Tuning a nanobody against a DUF7768 domain-containing protein

The target is a DUF7768 domain-containing protein, possibly just one domain of it. The site is a group of surface loops, and the binder is a nanobody with three variable loops, CDR1 to CDR3, on a supporting framework.

Target sequence: MPSDRGRDAVEPEEAPPAPLTAPGDLPAGGKSAEDILASIFSPVPEASPLEQLEQTLRHPKKLIYIAMSNRNFYWRMHVSKVVLDEGYVPINPFMLFDYYLLHTVPKQLVREAINNLLSRCDEVWVFGTMSLGVKVQVGIARRLKKPLRFYDIADLPEQVYRISEKLAQEEGRD

Starting binder: DVQLQASGGGSVQAGGSLRLSCVASQNLDDDYYLGWYRQVPGSQRERVALIHDGRKYYAGSVEGRFTISRDNAKNSIYLQMNNLKPEDSAVYYCRARKRDPYWGQGTQVTVSS

Structure prediction before any mutation:
Amino acid sequence: MPSDRGRDAVEPEEAPPAPLTAPGDLPAGGKSAEDILASIFSPVPEASPLEQLEQTLRHPKKLIYIAMSNRNFYWRMHVSKVVLDEGYVPINPFMLFDYYLLHTVPKQLVREAINNLLSRCDEVWVFGTMSLGVKVQVGIARRLKKPLRFYDIADLPEQVYRISEKLAQEEGRD
Amino acid sequence: DVQLQASGGGSVQAGGSLRLSCVASQNLDDDYYLGWYRQVPGSQRERVALIHDGRKYYAGSVEGRFTISRDNAKNSIYLQMNNLKPEDSAVYYCRARKRDPYWGQGTQVTVSS
């Protein structure tokens, strides 16, 4: 797909969606989140932890700052998965600073921490419409010369499409 | 759960107009993504029009010809389709999503040359 107009090139082959079952429905014998986490940290019989770290450091993965409106908070994990599926590390402020921190820490301190995270990320990816807050973050990313990507999330949970910057800006206009 | 009932499809000659309606079983606030999608058998579904937070978006193929709108008092979403072309022939589906997506049953639009 050479064009950044991925919305017009809707995902391959969709039948009309079947009714969704409850989010917690798992196949019989599915592993719990705890079991999955344990398997990630299980001993690796042949490679030492140091050797694995050295291999990772030779080919570091990009850190991707996720810019999204709080209106889309419910979908924070779905958009973070897009980053993981691309092989990168998602840095999502809505997964780092939950409701408790936002209520008990002065907003200035949280804002400063978020700006520091953004400044340390390699790229900034925008998911959904650009609220005023997201527009500010895009402006910071431009000043810091960080690559930007824009994604349409209207078709969540089924699909997330990369779109061009021009299209993202036009869709954000009234 | 939100139930959506789509209607207003039919047959029309090229250059004609149709208005699709989609009635929701409950009020849909501005956080909902409300859209019209179309599908021709054997092809992937295409998003045609979307409204979210008062902003409207259209596929390039229909921009200037189609208009999405909503009427909160009637829990309704509309697609006004003008200057219809044979390539607009498809089954049209409405969709409402805040968290879980809900789909209408579809309404057939057929445009003859």
């Amino acid at each position: 797909m050479p064009s950044d107009r991925g919305r017009d090139a809707v995902e391959p082959e969709e039948a009309p969606p079947a009714p969704l079952t409850a989010p917690g429905d798992l196949p019989a014998g599915g592993k719990s989140a705890e079991d999955i986490l344990a398997s990630i940290f299980s001993p690796v019989p042949e490679a030492s932890p140091l050797e694995q770290l050295e291999q990772t450091l030779r080919h570091p993965k990009k850190l991707i700052y996720i810019a999204m409106s709080n209106r889309n908070f419910y979908w924070r994990m779905h958009v973070s998965k897009v980053v993981l599926d691309e092989g990168y590390v998602p840095i999502n402020p809505f997964m780092l600073f939950d409701y408790y921190l936002l209520h008990t820490v002065p907003k200035q301190l949280v804002r400063e921490a978020i700006n520091n995270l953004l400044s340390r990320c390699d790229e900034v990816w925008v998911f959904g419409t650009m609220s005023l807050g997201v527009k500010v973050q895009v402006g910071i990313a431009r000043r810091l010369k960080k690559p930007l990507r824009f994604y349409d999330i209207a078709d969540l949970p089924e699909q997330v499409y990369r779109i061009s910057e021009k299209l993202a800006q036009e869709e954000g206009r009234d | 759960d939100v139930q959506l009932q789509a209607s207003g499809g039919g047959s029309v000659q090229a250059g004609g107009s149709l208005r699709l309606s989609c009635v929701a079983s409950q009020n849909l606030d501005d956080d909902y993504y409300l859209g019209w999608y179309r599908q021709v058998p054997g092809s992937q579904r295409e998003r045609v029009a979307l409204i979210h937070d008062g902003r409207k978006y259209y596929a390039g193929s229909v921009e200037g010809r189609f208009t999405i709108s909503r009427d909160n008092a009637k829990n309704s979403i509309y697609l006004q389709m003008n200057n219809l072309k044979p390539e607009d022939s498809a089954v049209y589906y409405c969709r409402a999503r805040k968290r879980d997506p809900y789909w209408g049953q579809g309404t057939q639009v057929t445009v003859s040359s």

Numbering runs sequentially along each chain, without an antibody scheme. The target's loops offer Arg71, the aromatic Tyr74 and Trp75, an acidic stretch from Asp152 to Glu158, and a tail from Glu170 to Asp174. All structures and binding changes here are computed predictions, not observations. Each trial alters the parent sequence, the best binder so far.

Binder Tyr33 in CDR1 rests on target Ala154, while binder Arg97 in CDR3 lies against target Trp75 and Leu156 and hydrogen-bonds to the backbone of Ile153, Ala154 and Leu156. Does Tyr33→Trp + Arg97→Ala make a better binder? No, a poorer one is predicted, with no reliable pose. Alanine cannot supply those bonds, though the bulkier tryptophan may also contribute.

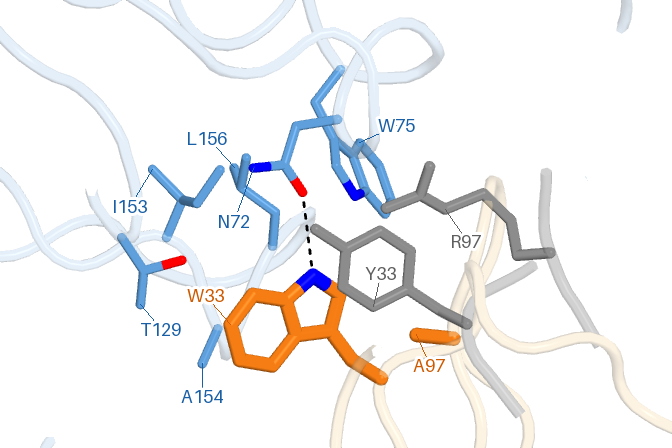
Tyr33→Trp + Arg97→Ala near target Trp75, Ala154 and Leu156, with old side chains gray, new ones orange and target residues blue. Each close-up shows one of several predicted models, with close polar atoms joined by dashes; the text follows the consensus of the predictions, so the two can differ.

Imagine Tyr33→Trp + Arg99→Leu, replacing the ring on target Ala154 and a CDR3 arginine on target Tyr74. How would affinity compare? It is predicted to fall, and the binder's placement is uncertain. Arg97 is intact this time, so suspicion grows around tryptophan, but leucine is not cleared.

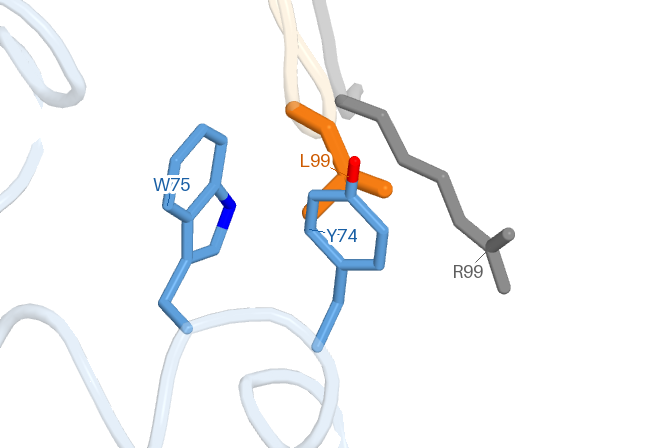
Arg99→Leu, overlaid on the parent pose, near target Tyr74 and Trp75.

Binder Asp53 in CDR2 forms a salt bridge with target Arg71, Lys98 hydrogen-bonds through its backbone to target Trp75, and Arg99 touches target Tyr74. Is Asp53→Leu + Lys98→Arg + Arg99→Pro likely to strengthen binding? No, it is expected to weaken it, and no dependable pose emerges. Leucine removes a charge pair, and proline may distort CDR3.

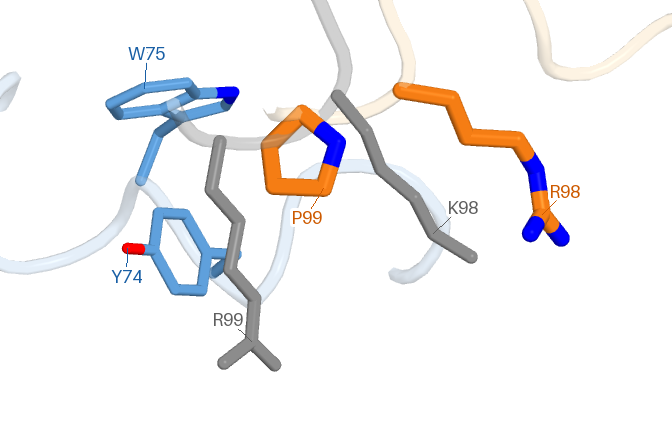
Lys98→Arg + Arg99→Pro near target Tyr74 and Trp75.

Is Tyr33→Arg + Tyr57→Trp + Arg95→Phe an improvement? Binder Tyr33 touches target Ala154, CDR2's Tyr57 touches Glu171 and bonds to its backbone, and CDR3's Arg95 pairs with Glu158 and bonds to the Ala154 and Leu156 backbone. The prediction is a poorer binder without a settled position. Phenylalanine plausibly suits this acidic patch badly.

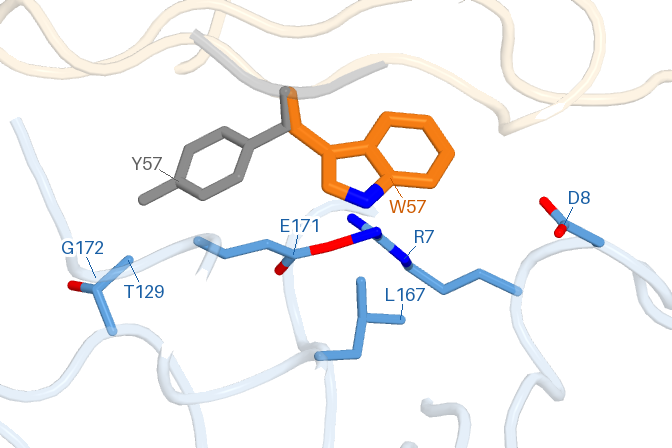
Tyr57→Trp, overlaid on the parent pose, near target Glu171 and Gly172.

Suppose we make Leu50→Arg + Arg97→His, changing a CDR2 contact with target Ala154 and the arginine bonded to that backbone. What happens to affinity? The model predicts a drop and cannot place the binder confidently. Histidine, shorter and mostly uncharged, may not reach the backbone oxygens, while Arg50 puts charge at a greasy contact.

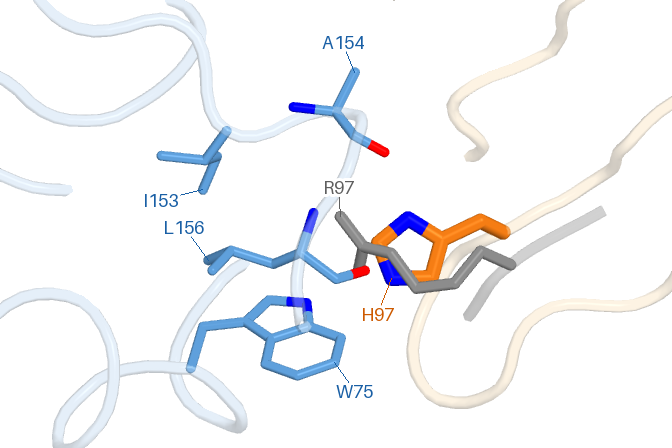
Arg97→His near target Trp75, Ile153, Ala154 and Leu156.

Would Tyr57→Trp + Arg95→Phe strengthen binding on its own, altering the contacts with target Glu171 and Glu158 but sparing binder Tyr33? No, predicted binding weakens, again with an uncertain pose. This pair is therefore costly even without Arg33, although the two changes remain inseparable.

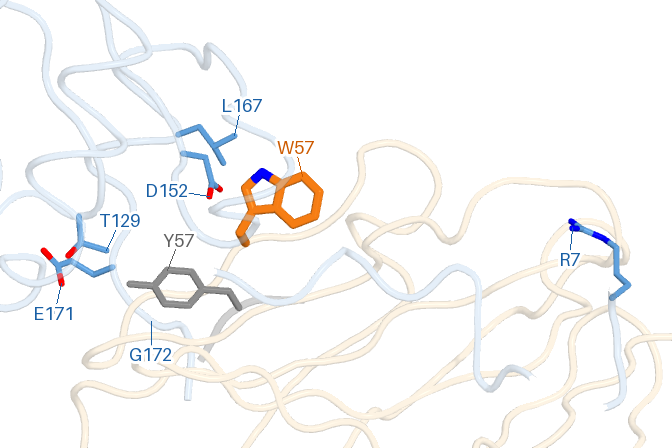
Tyr57→Trp near target Glu171 and Gly172.

Does Arg97→Tyr + Arg99→Lys give a better binder? The old side chains meet the target's backbone around Ala154 and its Tyr74, respectively. It is predicted to be poorer, with no convincing pose. Lysine preserves its position's charge, so the ring at 97 is the likelier cause.

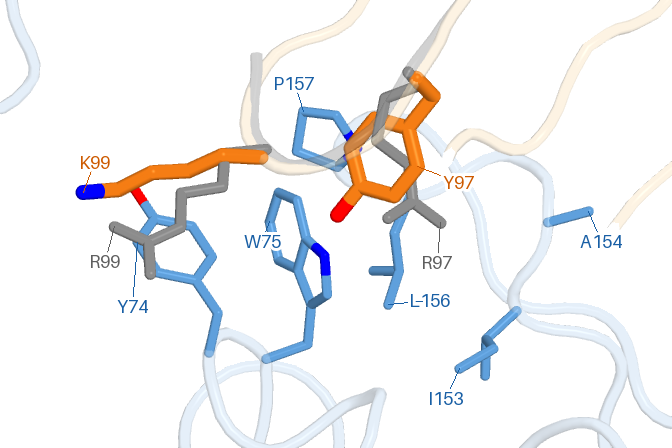
Arg97→Tyr + Arg99→Lys, overlaid on the parent pose, near target Tyr74, Trp75 and Ala154.

Picture Asp53→Glu + Arg99→Lys, at the binder's contacts with target Arg71 and Tyr74. How does affinity compare? Predicted affinity is roughly unchanged, and the parent sequence stays. The binder shifts, yet Glu53 keeps the salt bridge and Lys99 still touches Tyr74. Lysine's tolerance here further implicates Tyr97 in the previous trial.

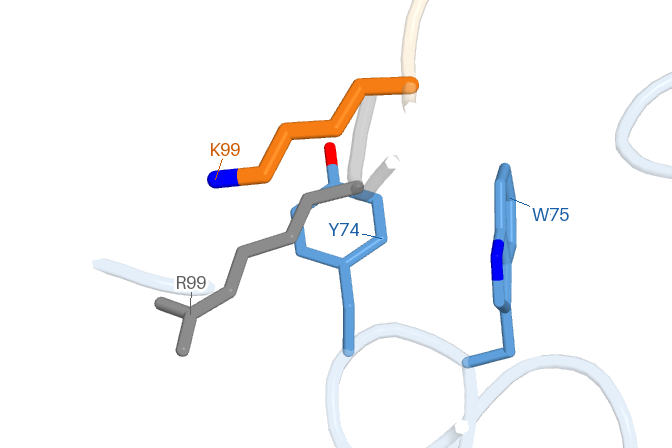
Arg99→Lys near target Tyr74 and Trp75.

Binder His52 in CDR2 only grazes target Thr129, and Arg95 meets target Glu158 and the nearby backbone. Is His52→Arg + Arg95→Lys likely to strengthen binding? Yes, the prediction improves, and both changes enter the parent sequence. In a shifted pose, Lys95 trades backbone bonds for salt bridges to both Asp155 and Glu158. Arg52 hydrogen-bonds to target Asn72, despite the like charge of Arg71 nearby. Either gain might outweigh binder Pro101 leaving target Pro157.

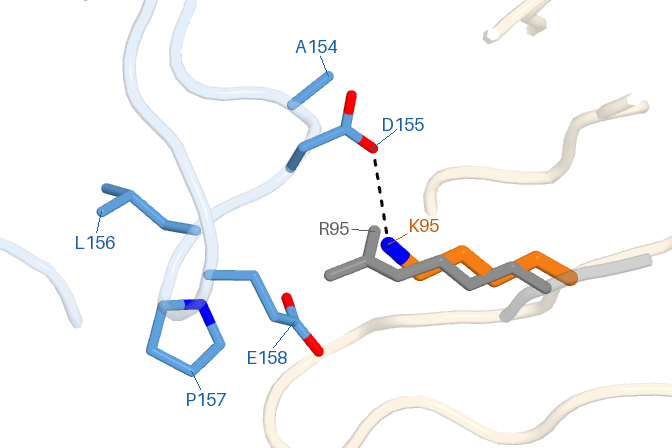
Arg95→Lys near target Asp155 and Glu158.

Is Leu50→Pro + Arg97→Tyr better than this new parent sequence, where both old residues contact target Ala154 and Arg97 also lies on Trp75? No, it is predicted to be far poorer, with no trustworthy pose. Tyrosine again removes the charged hydrogen-bond donor, and proline may disturb the strand leading into CDR2.

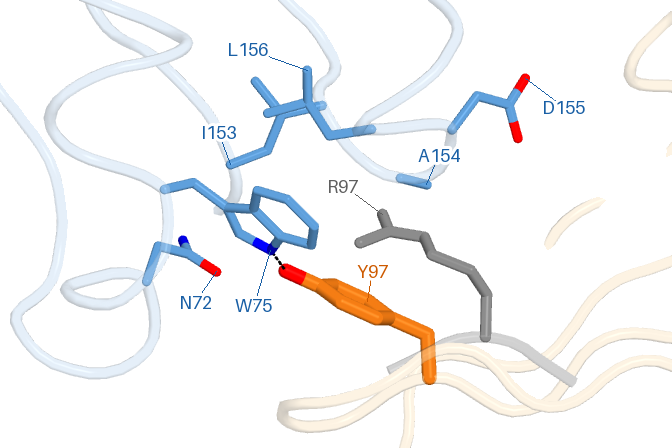
Arg97→Tyr near target Trp75, Ala154 and Leu156.

Consider Asp31→Asn + Tyr33→Trp + Lys95→Arg. Binder Asp31 in CDR1 pairs with target Arg71, Tyr33 touches Ala154, and Lys95 bridges Asp155 and Glu158. Where does affinity go? Predicted affinity falls sharply, and the pose is unresolved. Trp33 once more accompanies a loss, perhaps through crowding, but neutralizing Asp31 and undoing Lys95 could also matter.

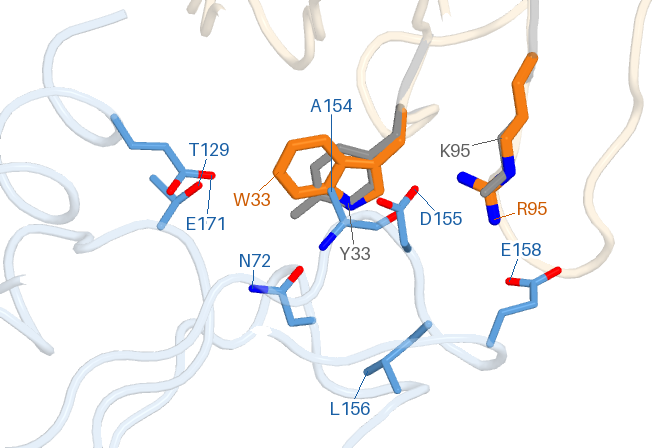
Tyr33→Trp + Lys95→Arg, overlaid on the parent pose, near target Ala154, Asp155 and Glu158.

Might Tyr57→Thr + Arg97→Phe strengthen binding, given that the old residues lie against target Glu171 and Trp75? No, a large weakening is predicted, without a credible pose. Phenylalanine could pack against Trp75, but its ring cannot replace arginine's backbone bonds, and threonine offers less surface to Glu171.

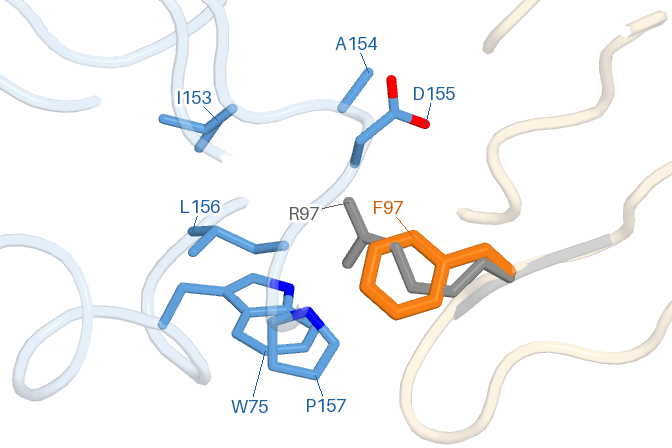
Arg97→Phe, overlaid on the parent pose, near target Trp75, Ala154 and Leu156.

Binder Arg55 in CDR2 currently rests on target Asp174, and Arg99 on target Tyr74. Does Arg55→Tyr + Arg99→Tyr make a better binder? Yes, according to the prediction, and both are carried forward. The binder moves, placing Tyr55 against target Thr129 and Glu170 while Tyr99 stays on Tyr74. Binder Asp53 keeps its salt bridge to Arg71 but stops packing there. Broader ring contacts may explain the gain.

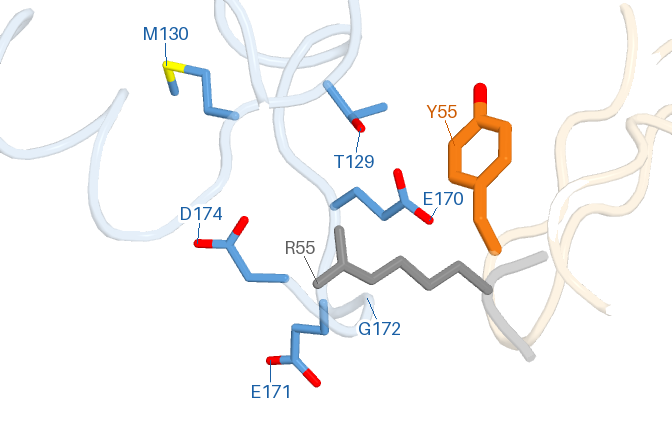
Arg55→Tyr near target Thr129, Glu170 and Asp174.

Imagine Arg52→Asp + Asp53→Glu + Tyr99→Leu. Binder Arg52 now bonds to target Asn72 and the Arg71 backbone, Asp53 pairs with Arg71 and Arg173, and Tyr99 touches Tyr74. How would affinity compare? It is predicted to be much lower, with placement in doubt. Glu53 was tolerated earlier, so losing Arg52's bonds or Tyr99's ring seems more likely to be responsible.

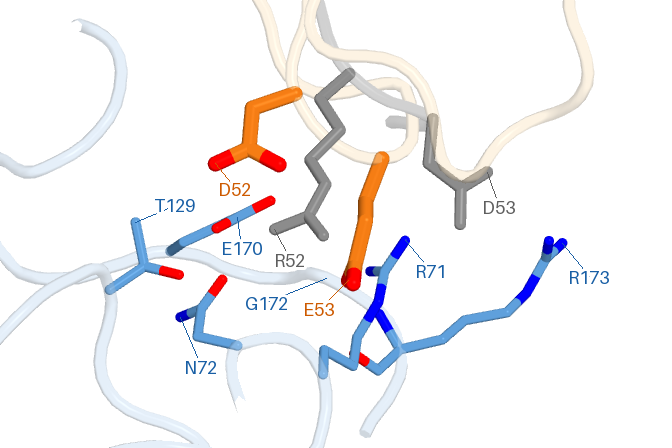
Arg52→Asp + Asp53→Glu, overlaid on the parent pose, near target Arg71, Asn72 and Arg173.

Is Leu50→Tyr + Tyr55→Asp + Pro101→Tyr likely to strengthen binding? Binder Leu50 now just brushes target Ala154, Tyr55 covers Thr129 and Glu170, and CDR3's Pro101 is back on Pro157. Predicted binding weakens. In the shifted pose, Tyr50 gains a hydrogen bond to target Asp152 and Tyr101 one to Glu158. However, Asp55 loses Thr129 and sits against the like-charged Glu170, which may outweigh both gains.

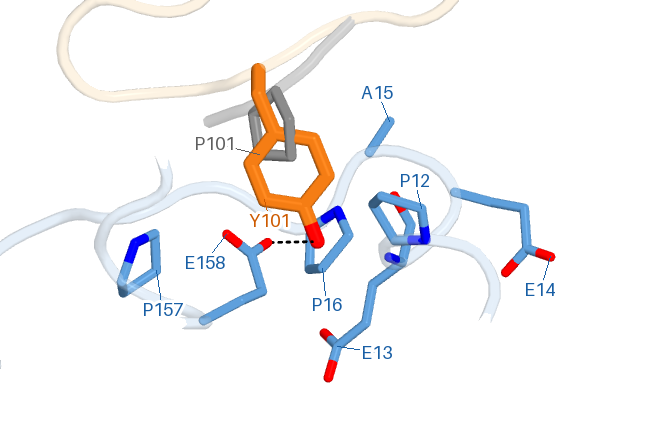
Pro101→Tyr, with the parent overlaid on the new pose, near target Pro157 and Glu158.

Binder Tyr33 touches target Ala154, Tyr55 covers Thr129 and Glu170, and Arg97 lies on Trp75 while bonding to the backbone around Ala154. Does Tyr33→Gln + Tyr55→Arg + Arg97→Lys make a better binder? Yes, a far better one is predicted, and it becomes the parent sequence. Gln33 adds a hydrogen bond to the Ala154 backbone, and Lys97 keeps those to Ala154 and Leu156 while giving up Ile153 and Trp75. The restored Arg55 bonds to target Gly172's backbone and pairs with Asp174.

As the binder shifts, its Lys56 and Glu63 engage target Arg173 and its Tyr57 meets Gly172, while its Asp30, Asp31 and Arg52 lose bonds to target Arg71. A closer fit to the tail may drive the gain, but no single change can claim it.

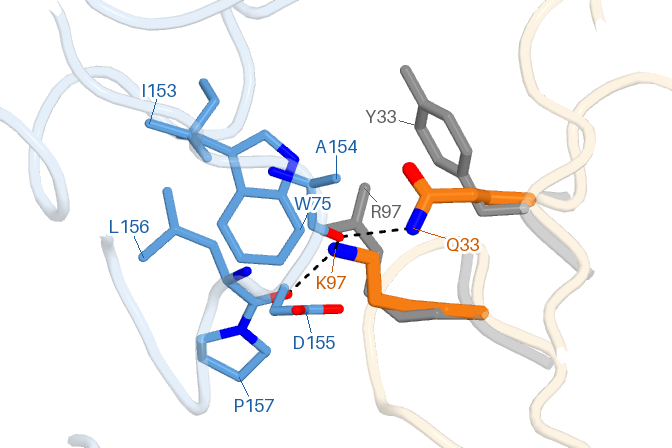
Tyr33→Gln + Arg97→Lys, with the parent overlaid on the new pose, near target Ala154 and Leu156.

Suppose we make Asp53→Gly + Tyr99→Glu, replacing the partners of target Arg71 and Tyr74. What happens to affinity? A steep fall is predicted, with no reliable pose. Glycine removes the remaining salt bridge to Arg71, and glutamate probably suits the aromatic neighbor poorly.

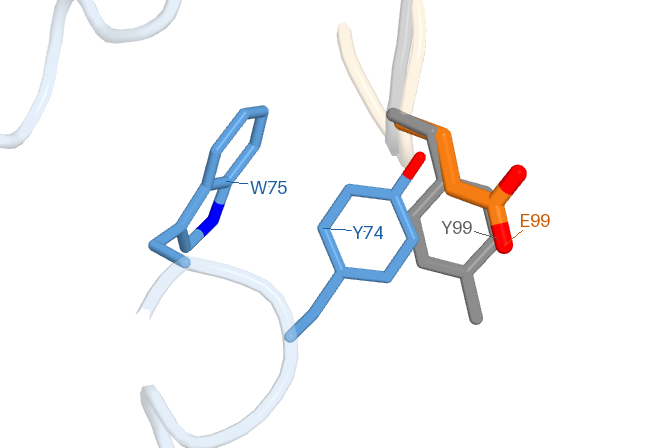
Tyr99→Glu, overlaid on the parent pose, near target Tyr74 and Trp75.

The best design overall carries Tyr33→Gln + His52→Arg + Arg95→Lys + Arg97→Lys + Arg99→Tyr. It is predicted to bind far better than the start, with a moderately confident interface.

Final binder: DVQLQASGGGSVQAGGSLRLSCVASQNLDDDYQLGWYRQVPGSQRERVALIRDGRKYYAGSVEGRFTISRDNAKNSIYLQMNNLKPEDSAVYYCKAKKYDPYWGQGTQVTVSS

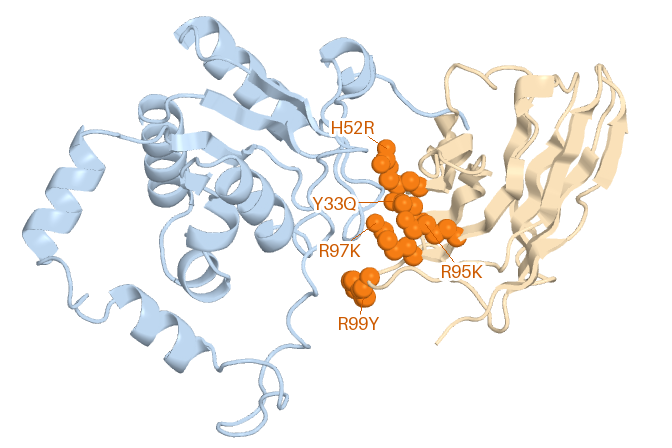
The final complex, with the target pale blue, the binder pale orange and side chains differing from the start as orange spheres.

The predictions favor positive charges and hydrogen-bond donors facing the target's Asp152 to Glu158 stretch. Binder Lys95 and framework Arg47 pair with its acids, framework Tyr37 and Trp103 add hydrogen bonds, and Gln33 and Lys97 address its backbone. Elsewhere they favor an acid at binder position 53 for target Arg71, tyrosine at 99 against Tyr74, and Arg55, Lys56, Tyr57 and Glu63 along the tail.

Because changes always came in groups, the cautions are inferences. The predictions discourage rings at binder positions 95 and 97, alanine at 97, tryptophan at 33, losing the acid at 53, and adding acids at 52, 55 or 99.